Minibinder mutations against a Rhodobacterales oxidoreductase

This site asks a binder to cover aromatic and aliphatic side chains while accommodating the acidic and basic groups scattered among them, so a charge that suits one neighbour may repel the next. The target is a Rhodobacterales oxidoreductase probably involved in sulfite reduction, and the binder is a helical protein of 92 residues.

Target sequence: MTQIVSDFGFSPLDKVINYEFYDKASETTKAIDLPSDADLKLFVGDLNQLKIIRIDFPSFADGRGFTLAKLVRIRGFKGHLRAKGHIISDQYAMARRSGFDDVEISQDLADRQPEAEWLFRSNWKEYNFQKRVGFNKMLAINL

Starting binder: SKEEEEAAMYRELVQFAYDLIRKFNFTSEEKKEIKKIVYGDDYEEFLGNFSIKSGIEKLKKLLKYLEKKGKKKAAKEVKKMLKFFEEELKKQ

All structures and binding outcomes here are computed, not measured. Each mutant is made from the template, meaning the best design so far, and mutations always refer to binder residues.

1. Ala17Ile+Lys35Met+Gly48Arg changes two residues lying against target Phe8, with Lys35 also hydrogen-bonding to target Ser11, and a glycine whose backbone bonds to target Lys51. In terms of predicted binding, the mutant is far inferior to the template. It has no reliable docking; the larger residues at 17 or 48 may crowd the interface.

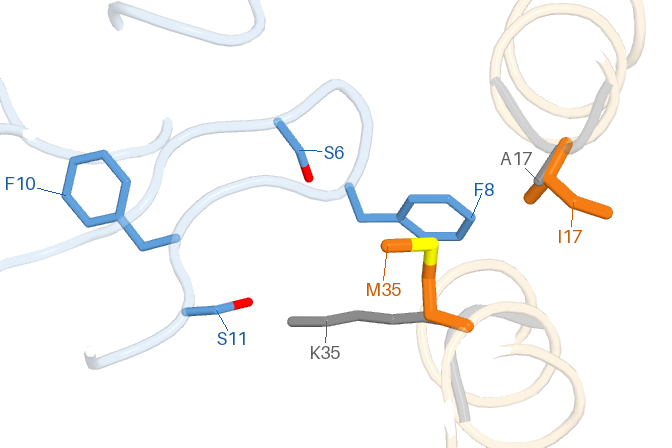
Lys35Met and Ala17Ile are overlaid on the template pose near target Phe8 and Ser11, with old side chains gray, new ones orange and target residues blue. Each close-up shows one of several predicted models, with close polar atoms joined by dashes; the text follows the consensus of the predictions, so the two can differ.

2. Arg11Glu+Arg22Phe replaces two helix 1 arginines, which form salt bridges with target Asp101 and Asp7 respectively. The pair is predicted to hurt binding badly. No dependable complex emerges, plausibly because both bridges are lost and Glu11 would face another acid.

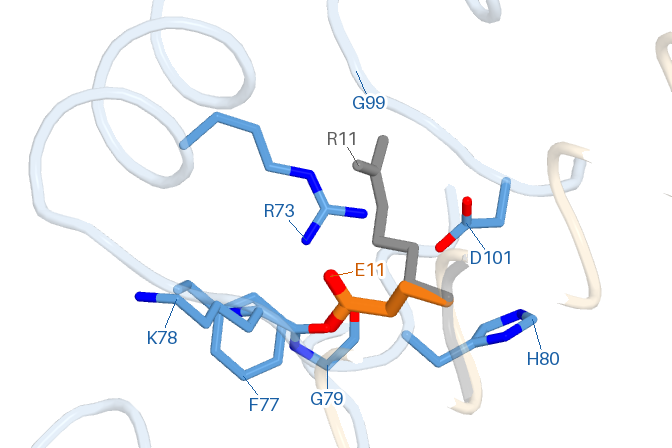
Arg11Glu is overlaid on the template pose near target Arg73 and Asp101.

3. Ala7Asp+Arg11Gln+Tyr43Thr alters an alanine against target Lys78, the arginine paired with target Asp101, and a tyrosine that touches target Ile4 and His80 and hydrogen-bonds to Asp102. Against the template, this mutant loses heavily on predicted affinity. Its placement is uncertain, perhaps because helices 1 and 3 lose anchors together.

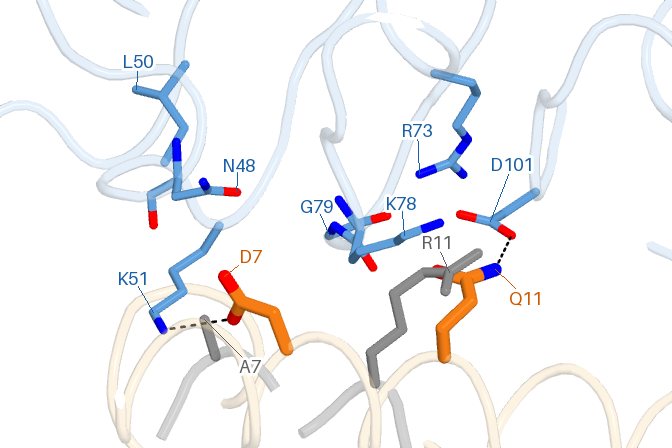
Arg11Gln and Ala7Asp appear with target Asn48, Lys78 and Asp101.

4. Gln15Glu+Met81Leu changes a helix 1 glutamine hydrogen-bonded to target Asp101 and a helix 5 methionine with no lasting target contact. Here, modelled binding gets much better, and the mutant becomes the template. The binder shifts, and Glu15 forms a salt bridge with target Lys131 despite lying near Asp101. That pairing may outweigh the repulsion, although neither mutation is tested alone.

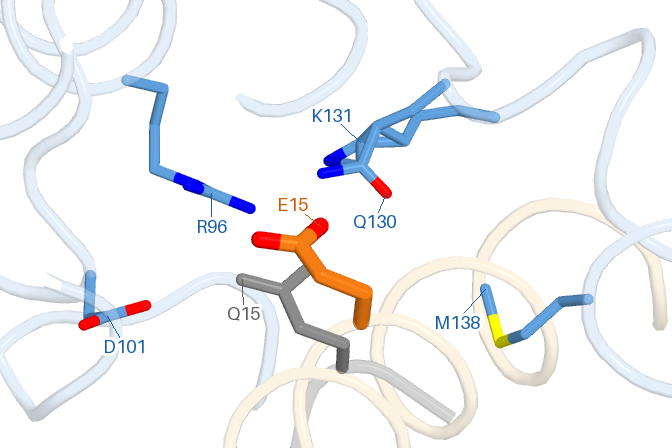
Gln15Glu appears with target Arg96, Asp101 and Lys131.

5. Ala7Glu+Ile21Leu+Leu47Ala changes three packing residues: Ala7 meets target Asn48, Ile21 meets target Asp7 and Phe8, and Leu47 meets target Ile52 and His80. There is reason to expect much weaker binding. No convincing pose results. Trimming Leu47 probably removes useful hydrophobic surface, though the other mutations may contribute.

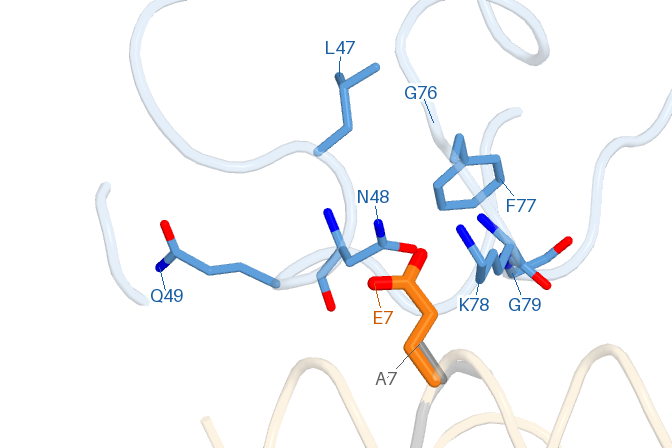
Ala7Glu is overlaid on the template pose near target Asn48 and Lys78.

6. Tyr10Thr+Lys35Tyr removes a ring that rests on target Gly79 and His80, hydrogen-bonding to the latter, and replaces the lysine beside target Phe8 and Ser11. These mutations presumably make the binder far inferior in modelled affinity. It cannot be placed reliably, and threonine is likely too short to stand in for Tyr10.

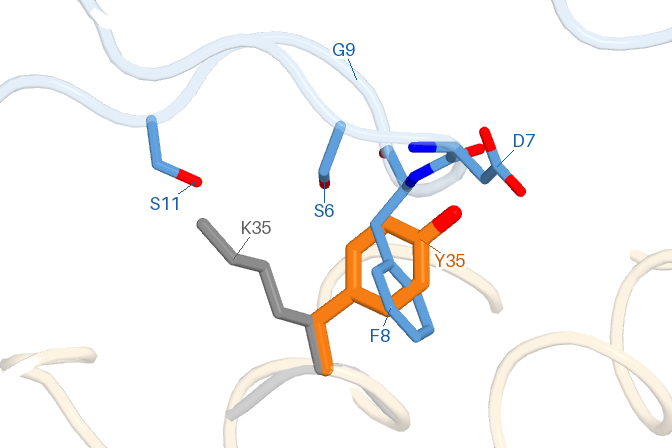
Lys35Tyr is overlaid on the template pose near target Phe8 and Ser11.

7. Ile34Arg+Glu88Asp changes a helix 2 isoleucine against target Phe8 and a helix 5 glutamate without a regular target partner. The combination severely hurts predicted binding. With no trustworthy pose to inspect, the likeliest cause is a long, charged side chain entering the nonpolar packing around that ring.

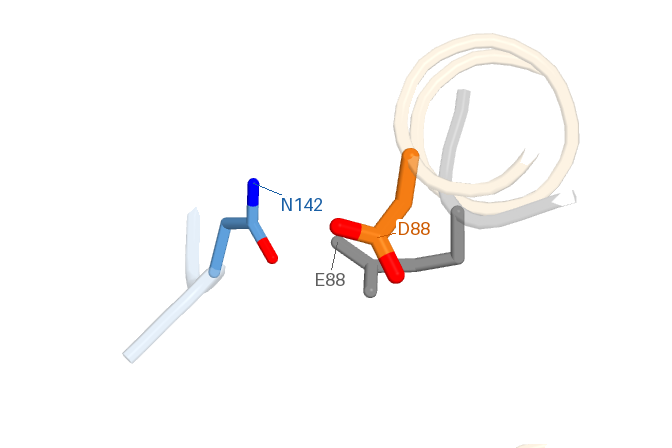
Glu88Asp is overlaid on the template pose near target Asn142.

8. Glu12Met+Lys32Glu replaces a glutamate with no persistent target contact and reverses a charge paired with target Glu115. Against the template, the mutant loses on computed affinity. Met12 only grazes target Leu139 and Asn142, Glu32 has no partner, and binder Tyr18 lets go of target Asp101. The lost polar contacts may explain the decline.

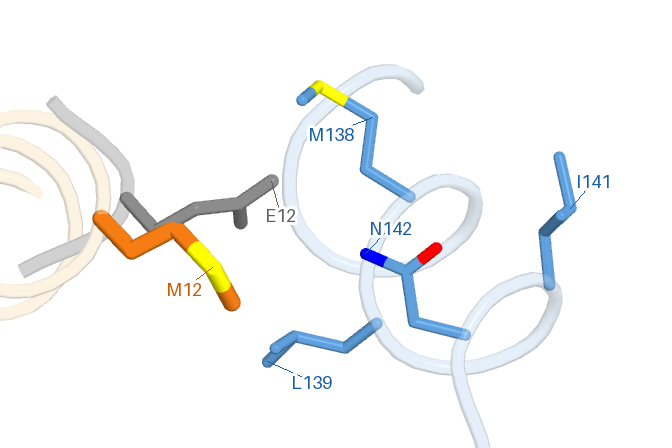
Glu12Met appears with target Leu139 and Asn142.

9. Arg11Asn+Leu47Tyr+Phe50Gln changes the arginine holding target Asp101 and the Lys78 and Gly79 backbone, the leucine on target Ile52 and His80, and a loop residue with no steady target partner. Predicted binding gets much worse. The binder docks differently, with Asn11 at target Asp90 and Gln91, Tyr47 brushing target Arg64, and Gln50 along target Phe60 to Gly63. These contacts apparently cannot replace the original anchors.

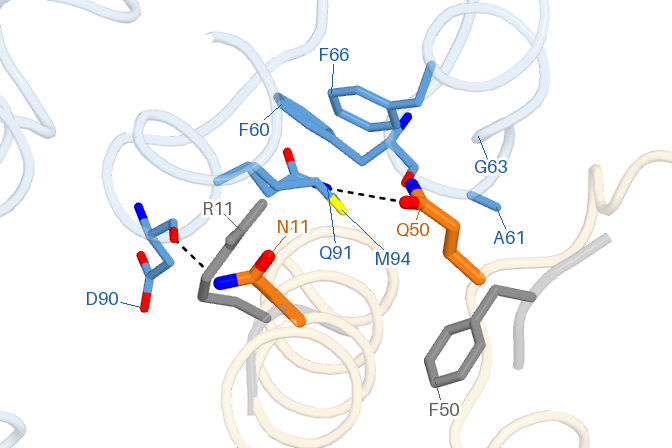
Arg11Asn and Phe50Gln appear near target Phe60, Asp90 and Gln91, with the template overlaid on the mutant pose.

10. Ala7Ser+Arg11Gln+Phe84Met alters the alanine on target Asn48, the same arginine, and a ring that skims target Met138. There is reason to expect that binding becomes far weaker. Ser7 meets target Lys78, Met84 keeps its faint contact, and Gln11 hydrogen-bonds to target Asp101. One neutral hydrogen bond is probably a poor substitute for arginine's salt bridge and backbone bonds.

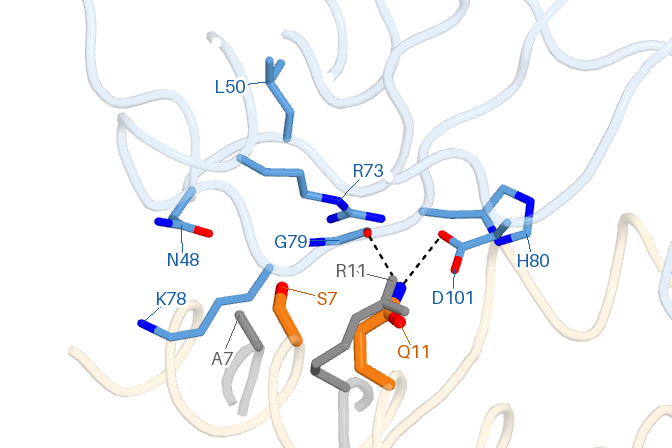
Arg11Gln and Ala7Ser appear with target Asn48, Lys78 and Asp101.

11. Arg22Glu+Asp42Gly+Tyr43Phe changes an arginine near target Arg96 and Lys125, a loop aspartate paired with target Lys15, and the tyrosine bonded to target Asp102. In predicted binding, the mutant is inferior to the template. The pose shifts and Glu22 hardly reaches target Lys125, while Phe43 retains packing against target His80 and Arg82. Losing the loop's salt bridge and the hydroxyl's hydrogen bond may outweigh any relief from repulsion.

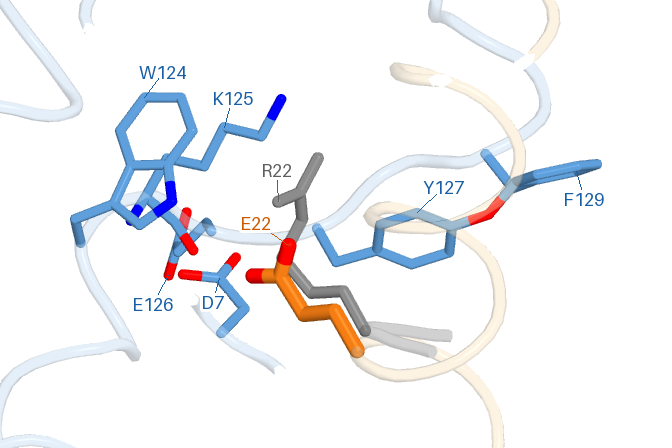
Arg22Glu appears with target Asp7, Lys125 and Glu126.

12. Arg11Ile+Glu12Val+Glu44Tyr removes three charges: the arginine at target Asp101, the unpartnered Glu12, and a glutamate against target Lys15 and Ile17. This greatly hurts modelled binding. In a different pose, Ile11 meets target Gln91 and Met94, Val12 meets target Val133, and Tyr44 meets target Arg64 and Thr67. Isoleucine cannot make arginine's polar bonds, which may release helix 1.

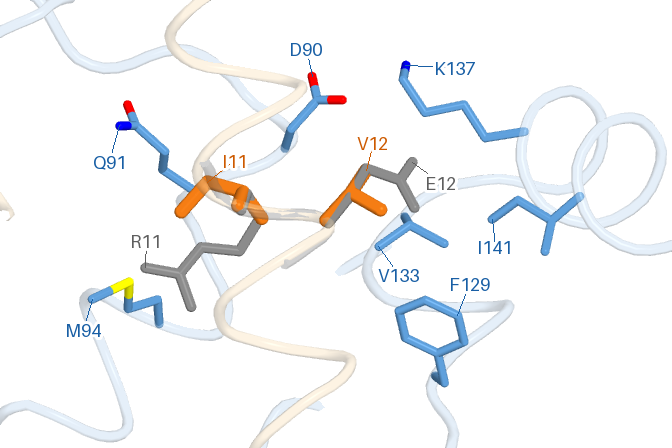
Arg11Ile and Glu12Val appear near target Gln91, Met94 and Val133, with the template overlaid on the mutant pose.

13. Ala8Trp+Glu15Thr+Lys80Met changes residues touching target Lys78, Lys131 and Leu139 respectively. Against the template, the mutant loses by a wide margin on predicted affinity. Trp8 still meets target Lys78, but the binder shifts and neither Thr15 nor Met80 holds a contact. Both the lost Glu15 salt bridge and tryptophan's bulk are plausible causes.

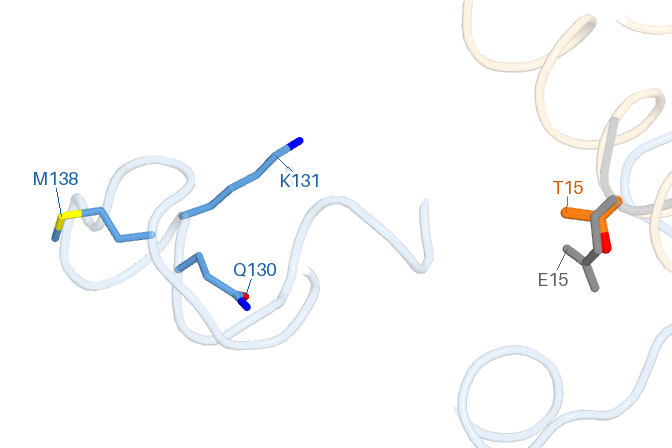
Glu15Thr appears with target Gln130, Lys131 and Met138.

14. Arg11Asn+Tyr43Gln puts amides in place of the residues bonded to target Asp101 and Asp102. With this pair, computed binding gets much worse. The binder relocates, Asn11 again meets target Asp90 and Gln91, and Gln43 finds no stable partner. The amides probably lack the reach, charge and ring surface that hold the template's pose.

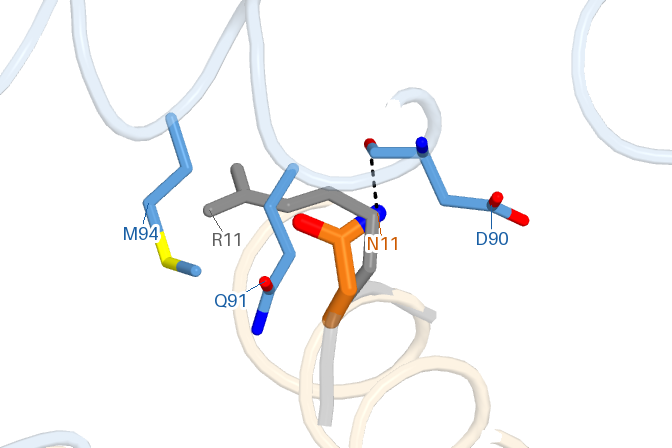
Arg11Asn appears near target Asp90, Gln91 and Met94, with the template overlaid on the mutant pose.

15. Glu4Ser+Asp41Glu+Leu63Ala removes an acid close to target Asp46 and changes two residues without sustained target contacts. Binding is expected to be far weaker. Ser4 hydrogen-bonds to target Asn48, but the pose shifts and binder Tyr10 loses its bond to target His80. The contacts do not readily explain so large a drop; Leu63Ala might loosen the binder's own fold at helix 4.

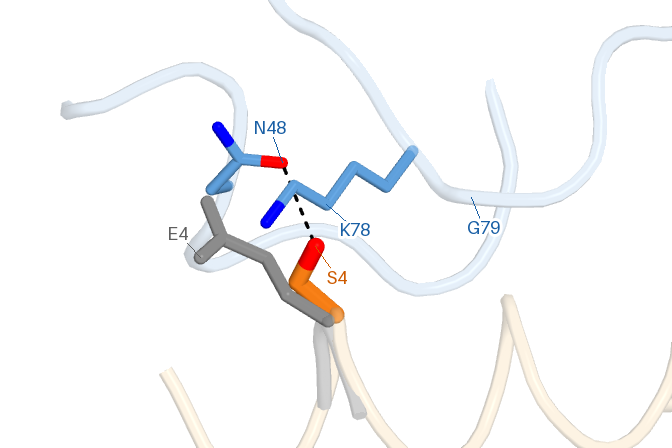
Glu4Ser appears near target Asn48, Lys78 and Gly79, with the template overlaid on the mutant pose.

16. Tyr10Ser+Lys35Gln+Lys80Val changes the ring on target Gly79 and His80, the lysine at target Phe8 and Ser11, and the lysine on target Leu139. The set makes the binder far inferior in predicted binding. No credible docking is found. As in mutant 6, a small hydroxyl residue seems unable to replace Tyr10, although neither mutant isolates it.

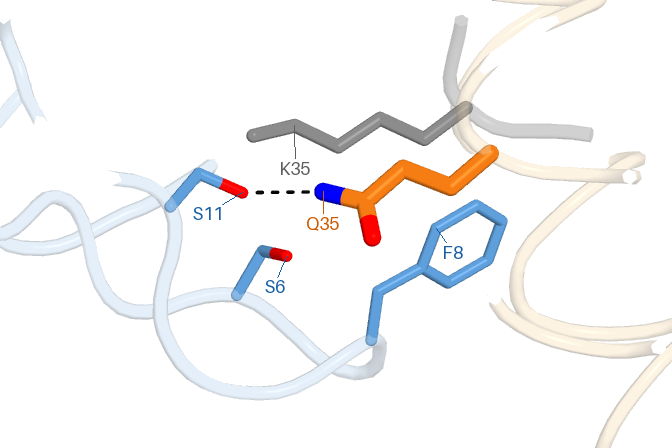
Lys35Gln appears with target Ser6, Phe8 and Ser11.

17. Ala7Leu+Glu12Ala+Phe84Lys changes the alanine on target Asn48, the unpartnered glutamate, and the ring that grazes target Met138. It is predicted to hurt binding. Leu7 keeps its contact, but the binder shifts, separating its Ala8 from target Lys78 and its Phe16 from target Phe135. Bulk at 7 or charge at 84 may disturb how the helices sit.

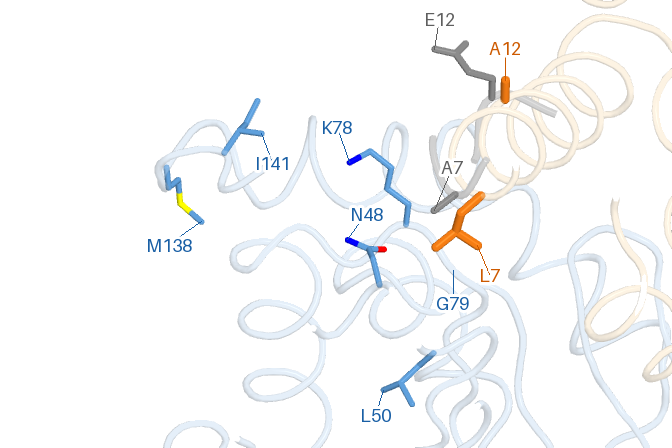
Ala7Leu and Glu12Ala appear with target Asn48, Lys78 and Met138.

18. Ala8Thr+Lys35Arg+Tyr39His changes the alanine on target Lys78 and two residues against target Phe8, with Lys35 also bonded to target Ser11. Against the template, this mutant wins on predicted affinity and is carried forward. Arg35 keeps both contacts and adds packing on Ser11, despite nearby target Arg82, while Thr8 and His39 touch the target only lightly. Binder Phe16 gains target Phe129, and binder Asp19 and Lys23 gain target Tyr127. The broader packing may explain the gain, which no single mutation can claim.

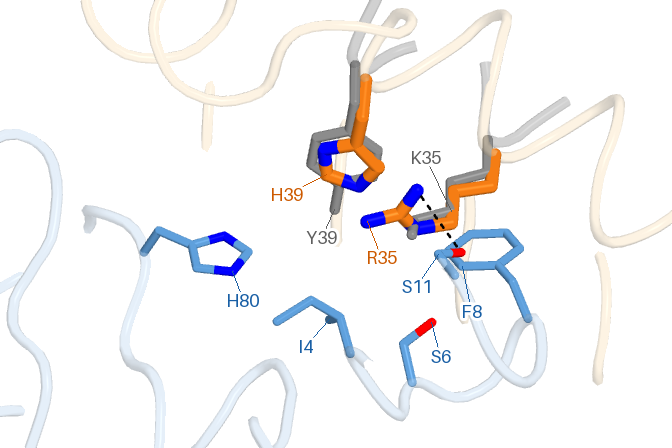
Lys35Arg and Tyr39His appear with target Phe8, Ser11 and His80.

19. Phe24Ile+Arg35Tyr changes a loop residue on target Phe129 and the arginine at target Phe8 and Ser11. When it comes to this pair, predicted binding stays about where it was. Ile24 loses contact, and Tyr35 keeps the packing without the hydrogen bond. New bonds from binder Glu12 to target Asn136 may offset the losses, and the template is retained.

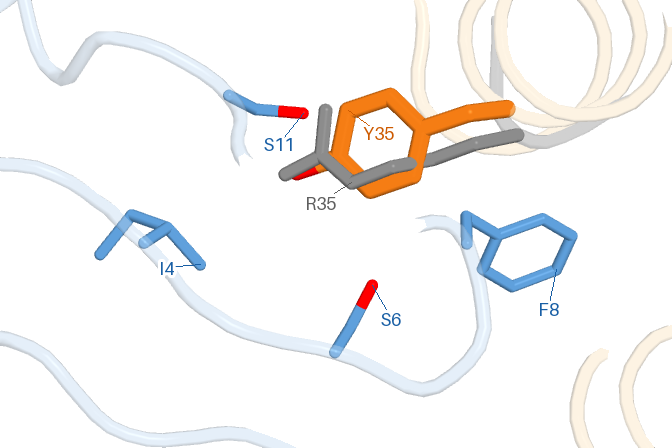
Arg35Tyr appears with target Ile4, Phe8 and Ser11.

The best design overall is mutant 18, which carries Ala8Thr+Gln15Glu+Lys35Arg+Tyr39His+Met81Leu and is predicted to bind far better than the start.

Final binder: SKEEEEATMYRELVEFAYDLIRKFNFTSEEKKEIRKIVHGDDYEEFLGNFSIKSGIEKLKKLLKYLEKKGKKKAAKEVKKLLKFFEEELKKQ

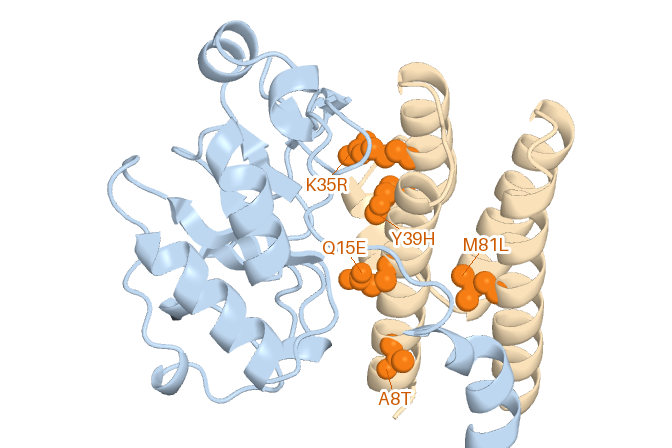
The final complex shows the target in pale blue and the binder in pale orange, with side chains that differ from the start as orange spheres.

Because the mutations come in groups, preferences at single positions remain inferences. The predictions most consistently favor arginine at binder position 11, reaching both target Asp101 and the Lys78 and Gly79 backbone, and tyrosine at 10, against target His80. They favor keeping nonpolar packing around target Phe8, from binder Ala17, Ile21 and Ile34 beside the unvaried Tyr18, and leucine at 47 against target Ile52. Binder Tyr43 also seems worth keeping, although neither it nor Ile34 holds a steady contact in the final model. Position 35 appears to accept arginine or tyrosine lying across target Phe8 and Ser11.

Toward the edges, the predictions favor binder Glu15 together with Leu81, which meets target Phe135 in the final model, where Glu15 no longer shows its bridge to target Lys131. They also favor the salt bridges from binder Lys32 to target Glu115 and from binder Asp42 to target Lys15. They disfavor combinations that neutralize or reverse Arg11, shrink Tyr10 or Leu47, put charge at 34, enlarge Ala7, or trim a possible core residue such as Leu63.